The surface this binder covered was a largely helical patch on an anti-anti-sigma factor from Streptomycetaceae, where leucines and valines lay beside serines, a histidine and a few charged residues.

The target sequence: MSQVSFAVRRGGGGAGPVVLALTGDIDRDESVVLAEAAASVGEGDRDLRVDLSGVRFMDSSGLHFLVALRNEAEARGARFSLSGVRPQAARLVRLVGLEDFLGLPPETRSA

The starting binder, a nanobody: QVQLVESGGGLVQPGRSLRLSCAASGYTESLLLMAWYRQAPGKQRELVASINIIGKINYADSVKGRFTISRDNGKNTVYLQMNSLKPEDTAVYYCNVNNSDYWGQGTQVTVSS

Computed backbone of the complex, before any changes:
Amino acid sequence: MSQVSFAVRRGGGGAGPVVLALTGDIDRDESVVLAEAAASVGEGDRDLRVDLSGVRFMDSSGLHFLVALRNEAEARGARFSLSGVRPQAARLVRLVGLEDFLGLPPETRSA
Amino acid sequence: QVQLVESGGGLVQPGRSLRLSCAASGYTESLLLMAWYRQAPGKQRELVASINIIGKINYADSVKGRFTISRDNGKNTVYLQMNSLKPEDTAVYYCNVNNSDYWGQGTQVTVSS
Repeated sequence: MSQVSFAVRRGGGGAGPVVLALTGDIDRDESVVLAEAAASVGEGDRDLRVDLSGVRFMDSSGLHFLVALRNEAEARGARFSLSGVRPQAARLVRLVGLEDFLGLPPETRSA
Repeated sequence: QVQLVESGGGLVQPGRSLRLSCAASGYTESLLLMAWYRQAPGKQRELVASINIIGKINYADSVKGRFTISRDNGKNTVYLQMNSLKPEDTAVYYCNVNNSDYWGQGTQVTVSS
């Protein structure tokens, strides 16, 4: 049973980015679902936003997936962005030095 | 089970070179950051160099211009080319993956006349 699911939202009238929304926990066992998600947003010229508001846990394979998506979007001339990054995922991104590459906002001042 | 196997250390004269290798195996997660640390007798382990999956590299100030880190993602291997070695580089060198708490046995580098 997959611990992650995805939904793709395409704005009416072609406005705004394609949104890939992920929900659940992401680890290496989810590689098939993540590959399906990547395929679903790998076409077209619109920018890509990945919504992680439903992701409470992700490991290094989840981050590798985000790196791959960002590289694929940029290769076709599309911009890549993240939204809804929760604290655990944000800490992992910073731990491995990917914050600027993935467009993670600066750490907040509130502790 | 995960393993980190460091190799390539030895006894060399000042000014010479060594190339260290570290093979990572048994990892179920992606190797996003690979790094070399070193620990001299009586000192704390310190970062020497790191390289992440997008090729972002950091060096300790003491080794900049002399050491070069690289990685082969196809082999899950990180390398450290150490040129112009100094006695102060004498240490056990360890590799590390993803800033984890797991450490191998390391490889001894001794720079002495």

Numbering ran sequentially along each chain, with no antibody scheme. All structures and changes in binding came from computation, and none from experiment. Each candidate was made by editing the incumbent, the best binder so far, and was judged against it.

## Candidate 1

I53L changed a CDR2 isoleucine that only grazed the target's H64 and L98. Predicted binding was greatly reduced, and no reliable pose emerged. So light a contact hardly explained this; perhaps isoleucine's branch near the backbone helped shape the loop.

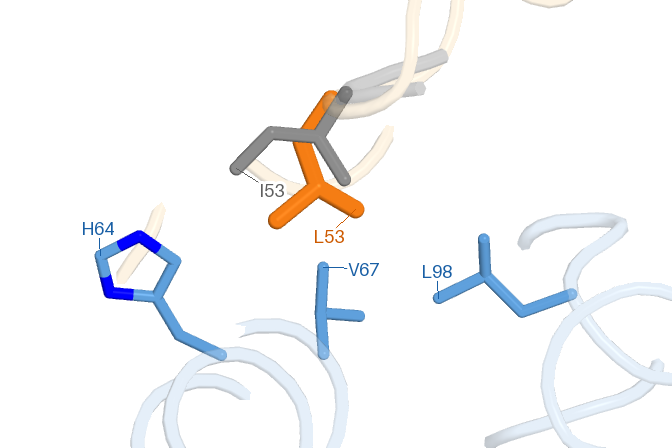
I53L beside the target's H64, V67 and L98, with the old side chain gray, the new one orange and target residues blue. Only one of the repeated predictions is pictured each time, with dashes for its possible hydrogen bonds; the description keeps to bonds found in a majority of the models.

## Candidate 2

In T28R+I54L, the CDR1 threonine had brushed the target's R28, and the CDR2 isoleucine had rested against its L98 and F101. Predicted binding was sharply reduced, leaving the pose uncertain. Arginine facing arginine might have been repulsive, or leucine might have fitted the hydrophobic patch poorly.

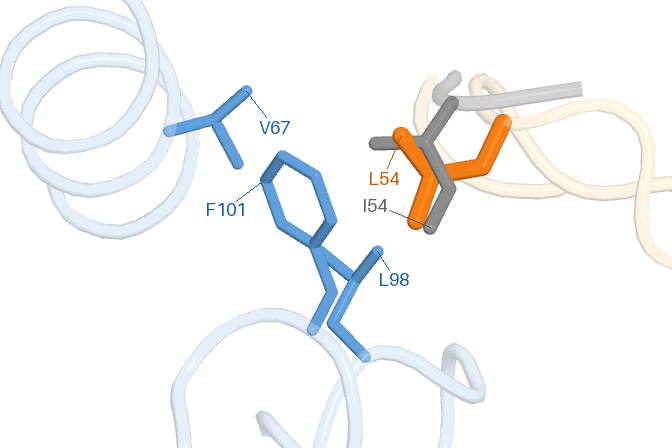
I54L with the target's V67, L98 and F101.

## Candidate 3

S30W+I53P+K56R replaced a serine that lay against the target's S60 and H64, with a backbone hydrogen bond to S60. The isoleucine had grazed the target's H64 and L98, and the lysine its G97. The result was heavily reduced predicted binding, without a dependable pose. Tryptophan's bulk and proline's backbone constraint were both plausible causes.

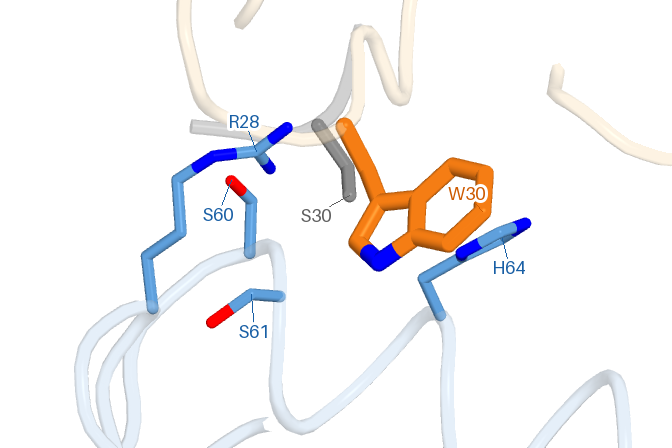
S30W, laid onto the earlier design's pose, with the target's R28, S60, S61 and H64.

## Candidate 4

N99K exchanged a CDR3 asparagine that leaned on the target's L95 and hydrogen-bonded to its backbone. Predicted binding was improved, and this became the incumbent. Lysine kept both interactions, while the binder's E29 lost a hydrogen bond to the target's S60. The contacts did not explain the gain, though lysine's long aliphatic stem might have suited the neighbouring leucine.

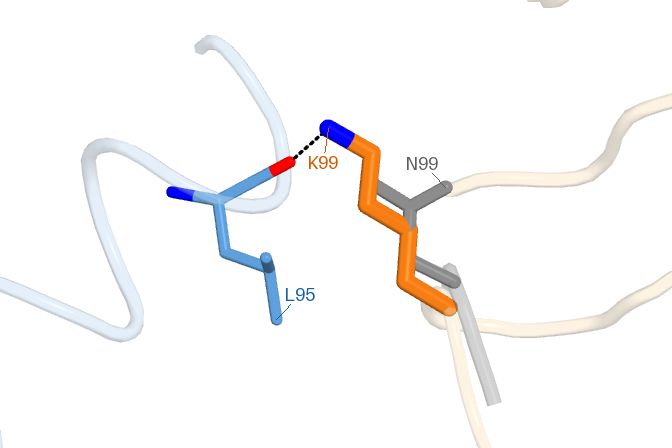
N99K with the target's L95.

## Candidate 5

L32Y+I54F+N98Y introduced aromatic rings. The binder's L32 had nestled among the target's S60, L63, H64 and V96; I54 had met its L98 and F101; and N98 had skimmed its S60, L95 and V96. Predicted binding was far reduced, with no credible pose. Crowding seemed likely, but no single ring could be blamed.

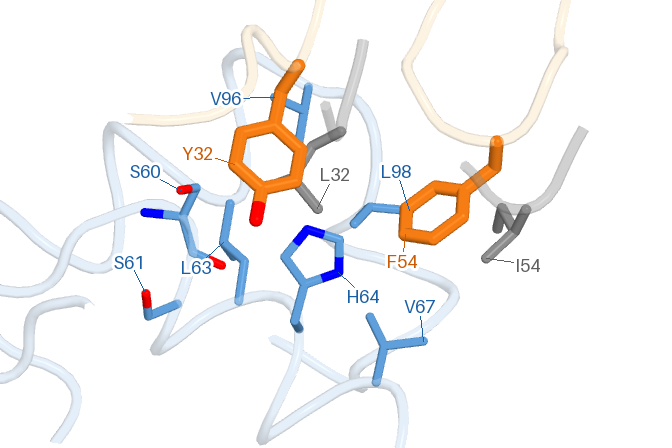
L32Y+I54F with the target's S60, S61, L63, H64, V67, V96 and L98.

## Candidate 6

E29T+N52D altered a glutamate now only brushing the target's S60, and a CDR2 asparagine hydrogen-bonded to the backbone of the target's V96 and G97. Predicted binding was severely reduced, and the pose became unreliable. Aspartate lacks asparagine's side-chain hydrogen-bond donor and would repel backbone carbonyls, making it the likelier, though untested, culprit.

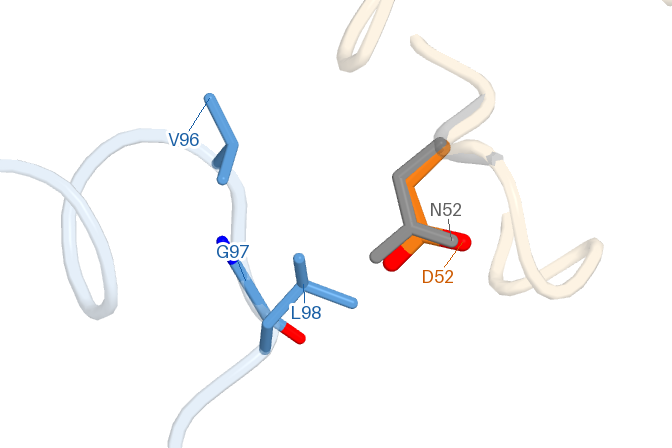
N52D, laid onto the earlier design's pose, with the target's V96, G97 and L98.

## Candidate 7

Before T28L+L33T+K99Y, the binder's T28 sat against the target's R28, L33 covered its V96, and K99 packed and hydrogen-bonded with its L95. These edits greatly reduced predicted binding. No trustworthy pose remained to inspect, but threonine might have covered the valine poorly, or tyrosine been too bulky.

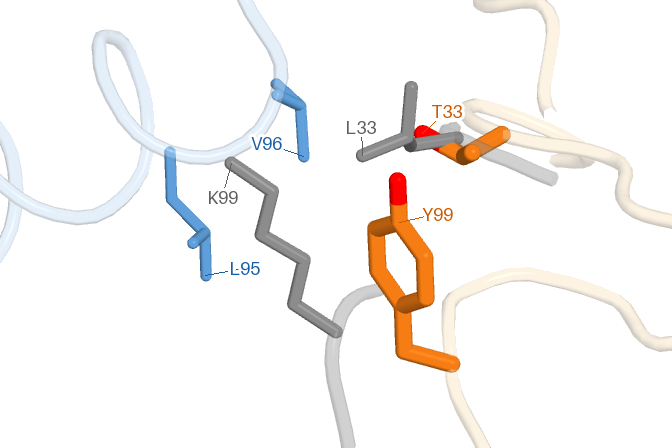
K99Y+L33T with the target's L95 and V96.

## Candidate 8

T28I+K99G replaced the threonine against the target's R28 and the lysine bonded to its L95. Predicted binding was essentially unchanged, and the incumbent stayed. Isoleucine found no lasting contact, glycine merely grazed L95, and the binder's S30 lost its bond to the target's S60. New packing of the binder's I53 on the target's L98 might have compensated.

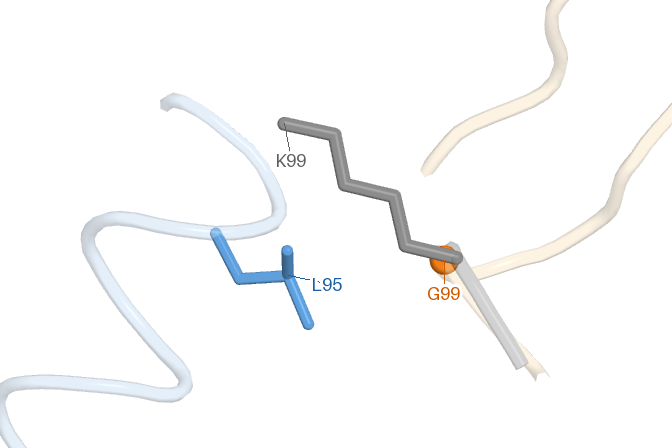
K99G with the target's L95.

## Candidate 9

S30D+N98L changed the serine that met the target's S60 and H64, and the asparagine skimming its S60, L95 and V96. Predicted binding was reduced. Leucine did pack against L95 and V96, and the binder's E29 and I53 gained contacts. But aspartate's backbone bonded to the target's H64 instead of S60, and the binder's K99 lost its hydrogen bond, suggesting an unfavorable shift.

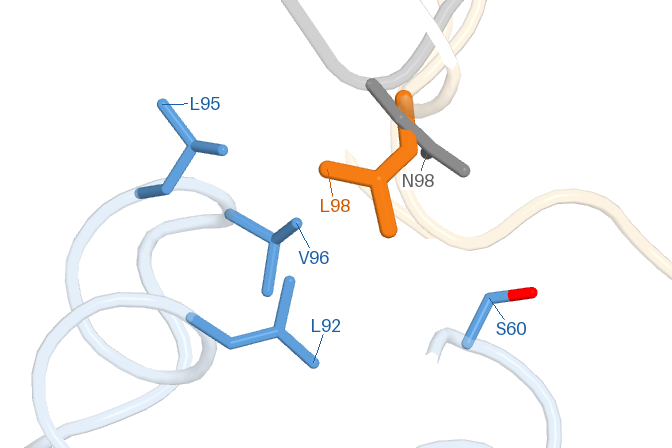
N98L with the target's S60, L92, L95 and V96.

## Candidate 10

S30F, on its own, replaced the serine bonded to the target's S60 and touching H64. Here predicted binding was reduced. The ring lay against the target's S61 and H64, and the binder's Y27 reached the target's R28, but the hold on S60 vanished. In this setting, the loop apparently had to move to accommodate the ring.

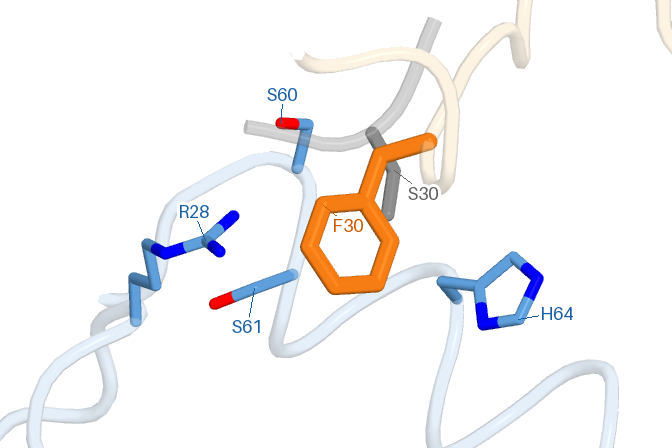
S30F with the target's R28, S60, S61 and H64.

## Candidate 11

E29N+N98P edited two peripheral residues: the glutamate had brushed the target's S60, and the asparagine its S60, L95 and V96. The pair reduced predicted binding. The new asparagine rested on the target's H64, and proline made no stable contact. The binder's S30 lost its packing and switched its backbone bond from the target's S60 to H64, which again suggested a displaced CDR1.

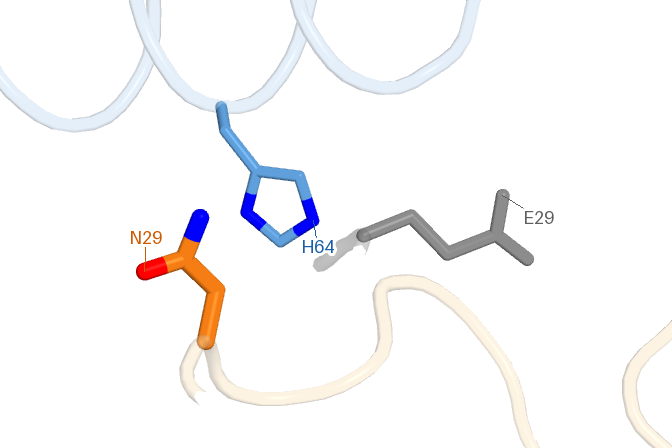
E29N with the target's H64, the old binder laid onto the new pose.

## Candidate 12

T28Q lengthened the residue lying against the target's R28. Predicted binding was about the same, so the edit was not kept. Glutamine added a hydrogen bond to that arginine, and the binder's I53 settled against the target's L98. A bond to a flexible loop side chain might have gained little over bonding to water.

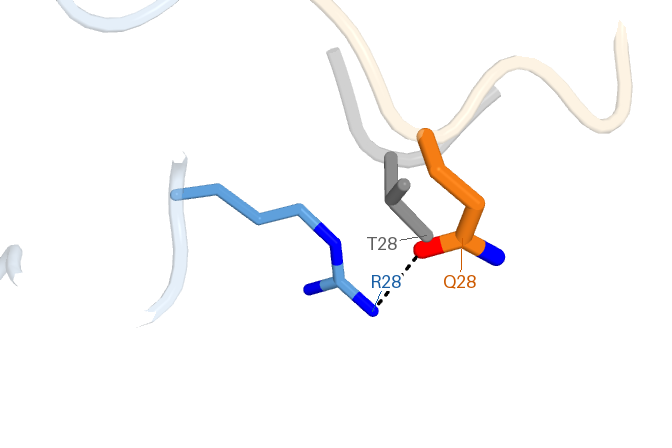
T28Q with the target's R28.

## Candidate 13

E29Q+I54V neutralized the glutamate near the target's S60 and shortened the isoleucine on its L98 and F101. Predicted binding was improved, and both edits joined N99K in the incumbent. Glutamine still only brushed S60, and valine kept the same partners, so the contacts left the gain unexplained. Either losing a charge or a snugger hydrophobic fit could have helped.

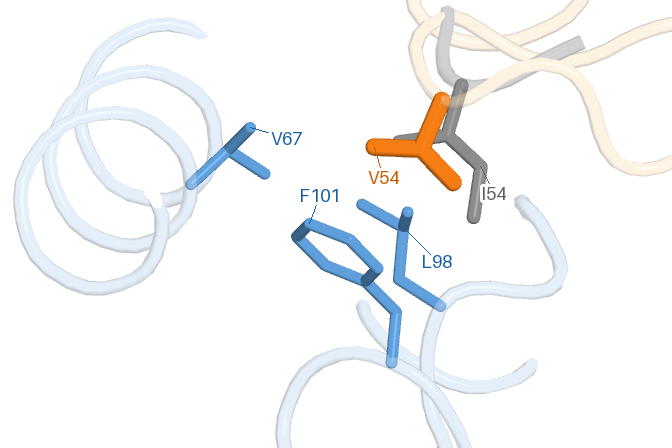
I54V with the target's V67, L98 and F101.

## Candidate 14

In the incumbent, the binder's T28 now made a backbone hydrogen bond with the target's R28, S30 still met its S60 and H64, and N98 skimmed its S60, L95 and V96. With T28Q+S30F+N98H, predicted binding was reduced. Histidine was as peripheral as asparagine had been, glutamine only grazed R28, and phenylalanine's backbone bonded to H64 instead of S60. CDR1 seemed to have slipped.

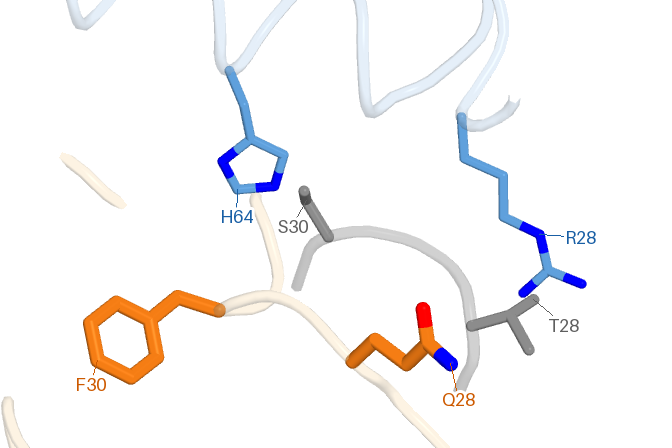
S30F+T28Q with the target's R28 and H64, the old binder laid onto the new pose.

## Candidate 15

S30N+L33V replaced the serine on the target's S60 and H64 and the leucine covering its V96. A large reduction in predicted binding followed. Asparagine retained H64 but lost S60, while valine still reached V96. Either the lost anchor or the shorter hydrophobic side chain could have been responsible.

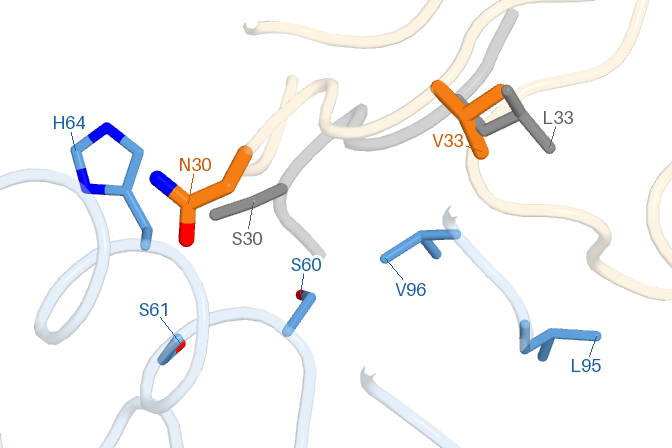
S30N+L33V with the target's S60, S61, H64, L95 and V96.

## Candidate 16

T28D+I53L+K56R changed the threonine bonded to the target's R28, the isoleucine grazing its H64 and L98, and the lysine grazing its G97 and E99. Predicted binding was greatly reduced. Yet the contacts looked attractive: aspartate lay against R28, though without the backbone bond, leucine packed on the target's H64 and V67, and arginine bonded to G97's backbone and formed a salt bridge with E99. I53L, already costly alone, was the natural suspect.

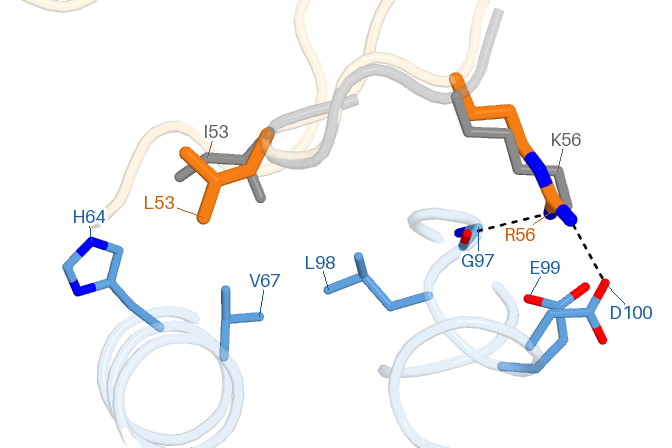
K56R+I53L with the target's H64, V67, G97, L98, E99 and D100.

## Candidate 17

T28Q+S30F+L31I edited the residues with backbone bonds to the target's R28 and S60, plus a leucine with no lasting target contact. Predicted binding was improved, and all three entered the incumbent. Both bonds survived, and phenylalanine spread over the target's S60, S61 and H64. Isoleucine stayed off the target but might have shaped CDR1 to accommodate the ring. That remained an inference, since candidate 14 also differed by carrying N98H.

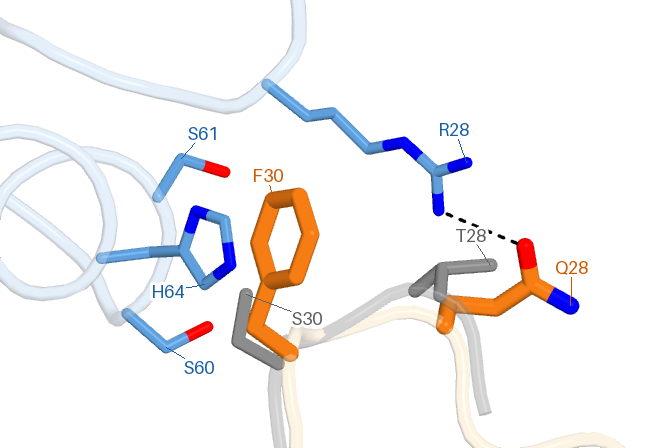
S30F+T28Q with the target's R28, S60, S61 and H64.

## Candidate 18

L33T alone replaced the leucine covering the target's V96. Predicted binding was sharply reduced. Threonine still touched V96, but being shorter and polar, it probably buried that valine less well. The loss with L33V in candidate 15 was consistent with a need for leucine's reach.

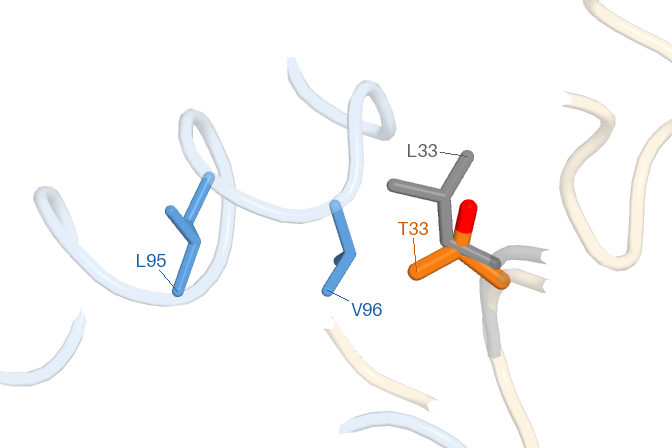
L33T with the target's L95 and V96.

## Candidate 19

F30Y+L32N added a hydroxyl to the ring on the target's S60, S61 and H64, and replaced the leucine among its S60, L63 and V96. Predicted binding was far reduced. Tyrosine kept the backbone bond to S60 but no longer packed there, while asparagine kept leucine's neighbours. Burying a polar amide against hydrophobic side chains was a likely cost, although the edits were not separated.

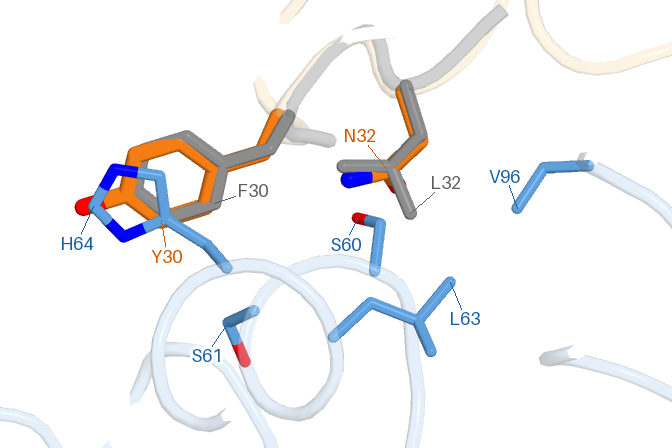
L32N+F30Y with the target's S60, S61, L63, H64 and V96.

## The final design

The best design was candidate 17, carrying T28Q+E29Q+S30F+L31I+I54V+N99K. Its predicted binding was greatly improved over the start, and its interface was modelled with confidence.

The final sequence: QVQLVESGGGLVQPGRSLRLSCAASGYQQFILLMAWYRQAPGKQRELVASINIVGKINYADSVKGRFTISRDNGKNTVYLQMNSLKPEDTAVYYCNVNKSDYWGQGTQVTVSS

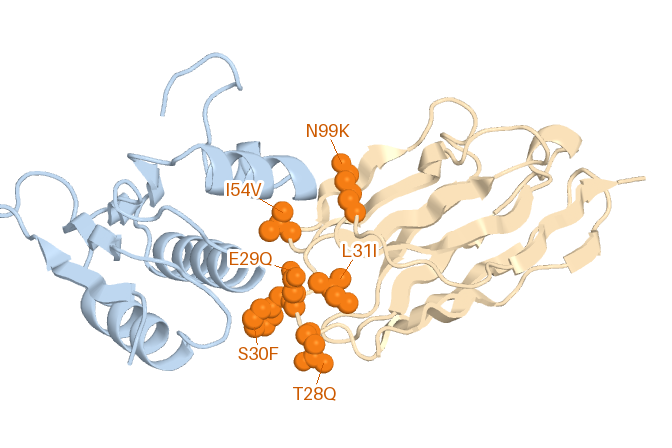
The whole final complex, with the target pale blue, the binder pale orange and side chains differing from the start as orange spheres.

The predictions favored an aliphatic core: binder leucines at 32 and 33 against the target's L63 and V96, and isoleucine at 53 and valine at 54 on the patch formed by its V67, L98 and F101.

Around that core, they favored hydrogen bonds to the target's backbone, from the binder's N52 to V96 and G97 and from its K99 to L95, although the latter was dispensable in one candidate. The binder's K56 ended in a salt bridge with the target's E99. In CDR1, Q28 and F30 made backbone bonds with the target's R28 and S60, but phenylalanine was favored only alongside Q28 and I31, when it kept its hold on S60.

The clearest edits to avoid were L33T and I53L, each costly alone. Polar or aromatic replacements at 32, aspartate at 52, leucine or phenylalanine at 54, and edits at 98 appeared only in unfavorable combinations. Overall, the predictions favored keeping the core's shape and CDR1's seating over simply adding contacts.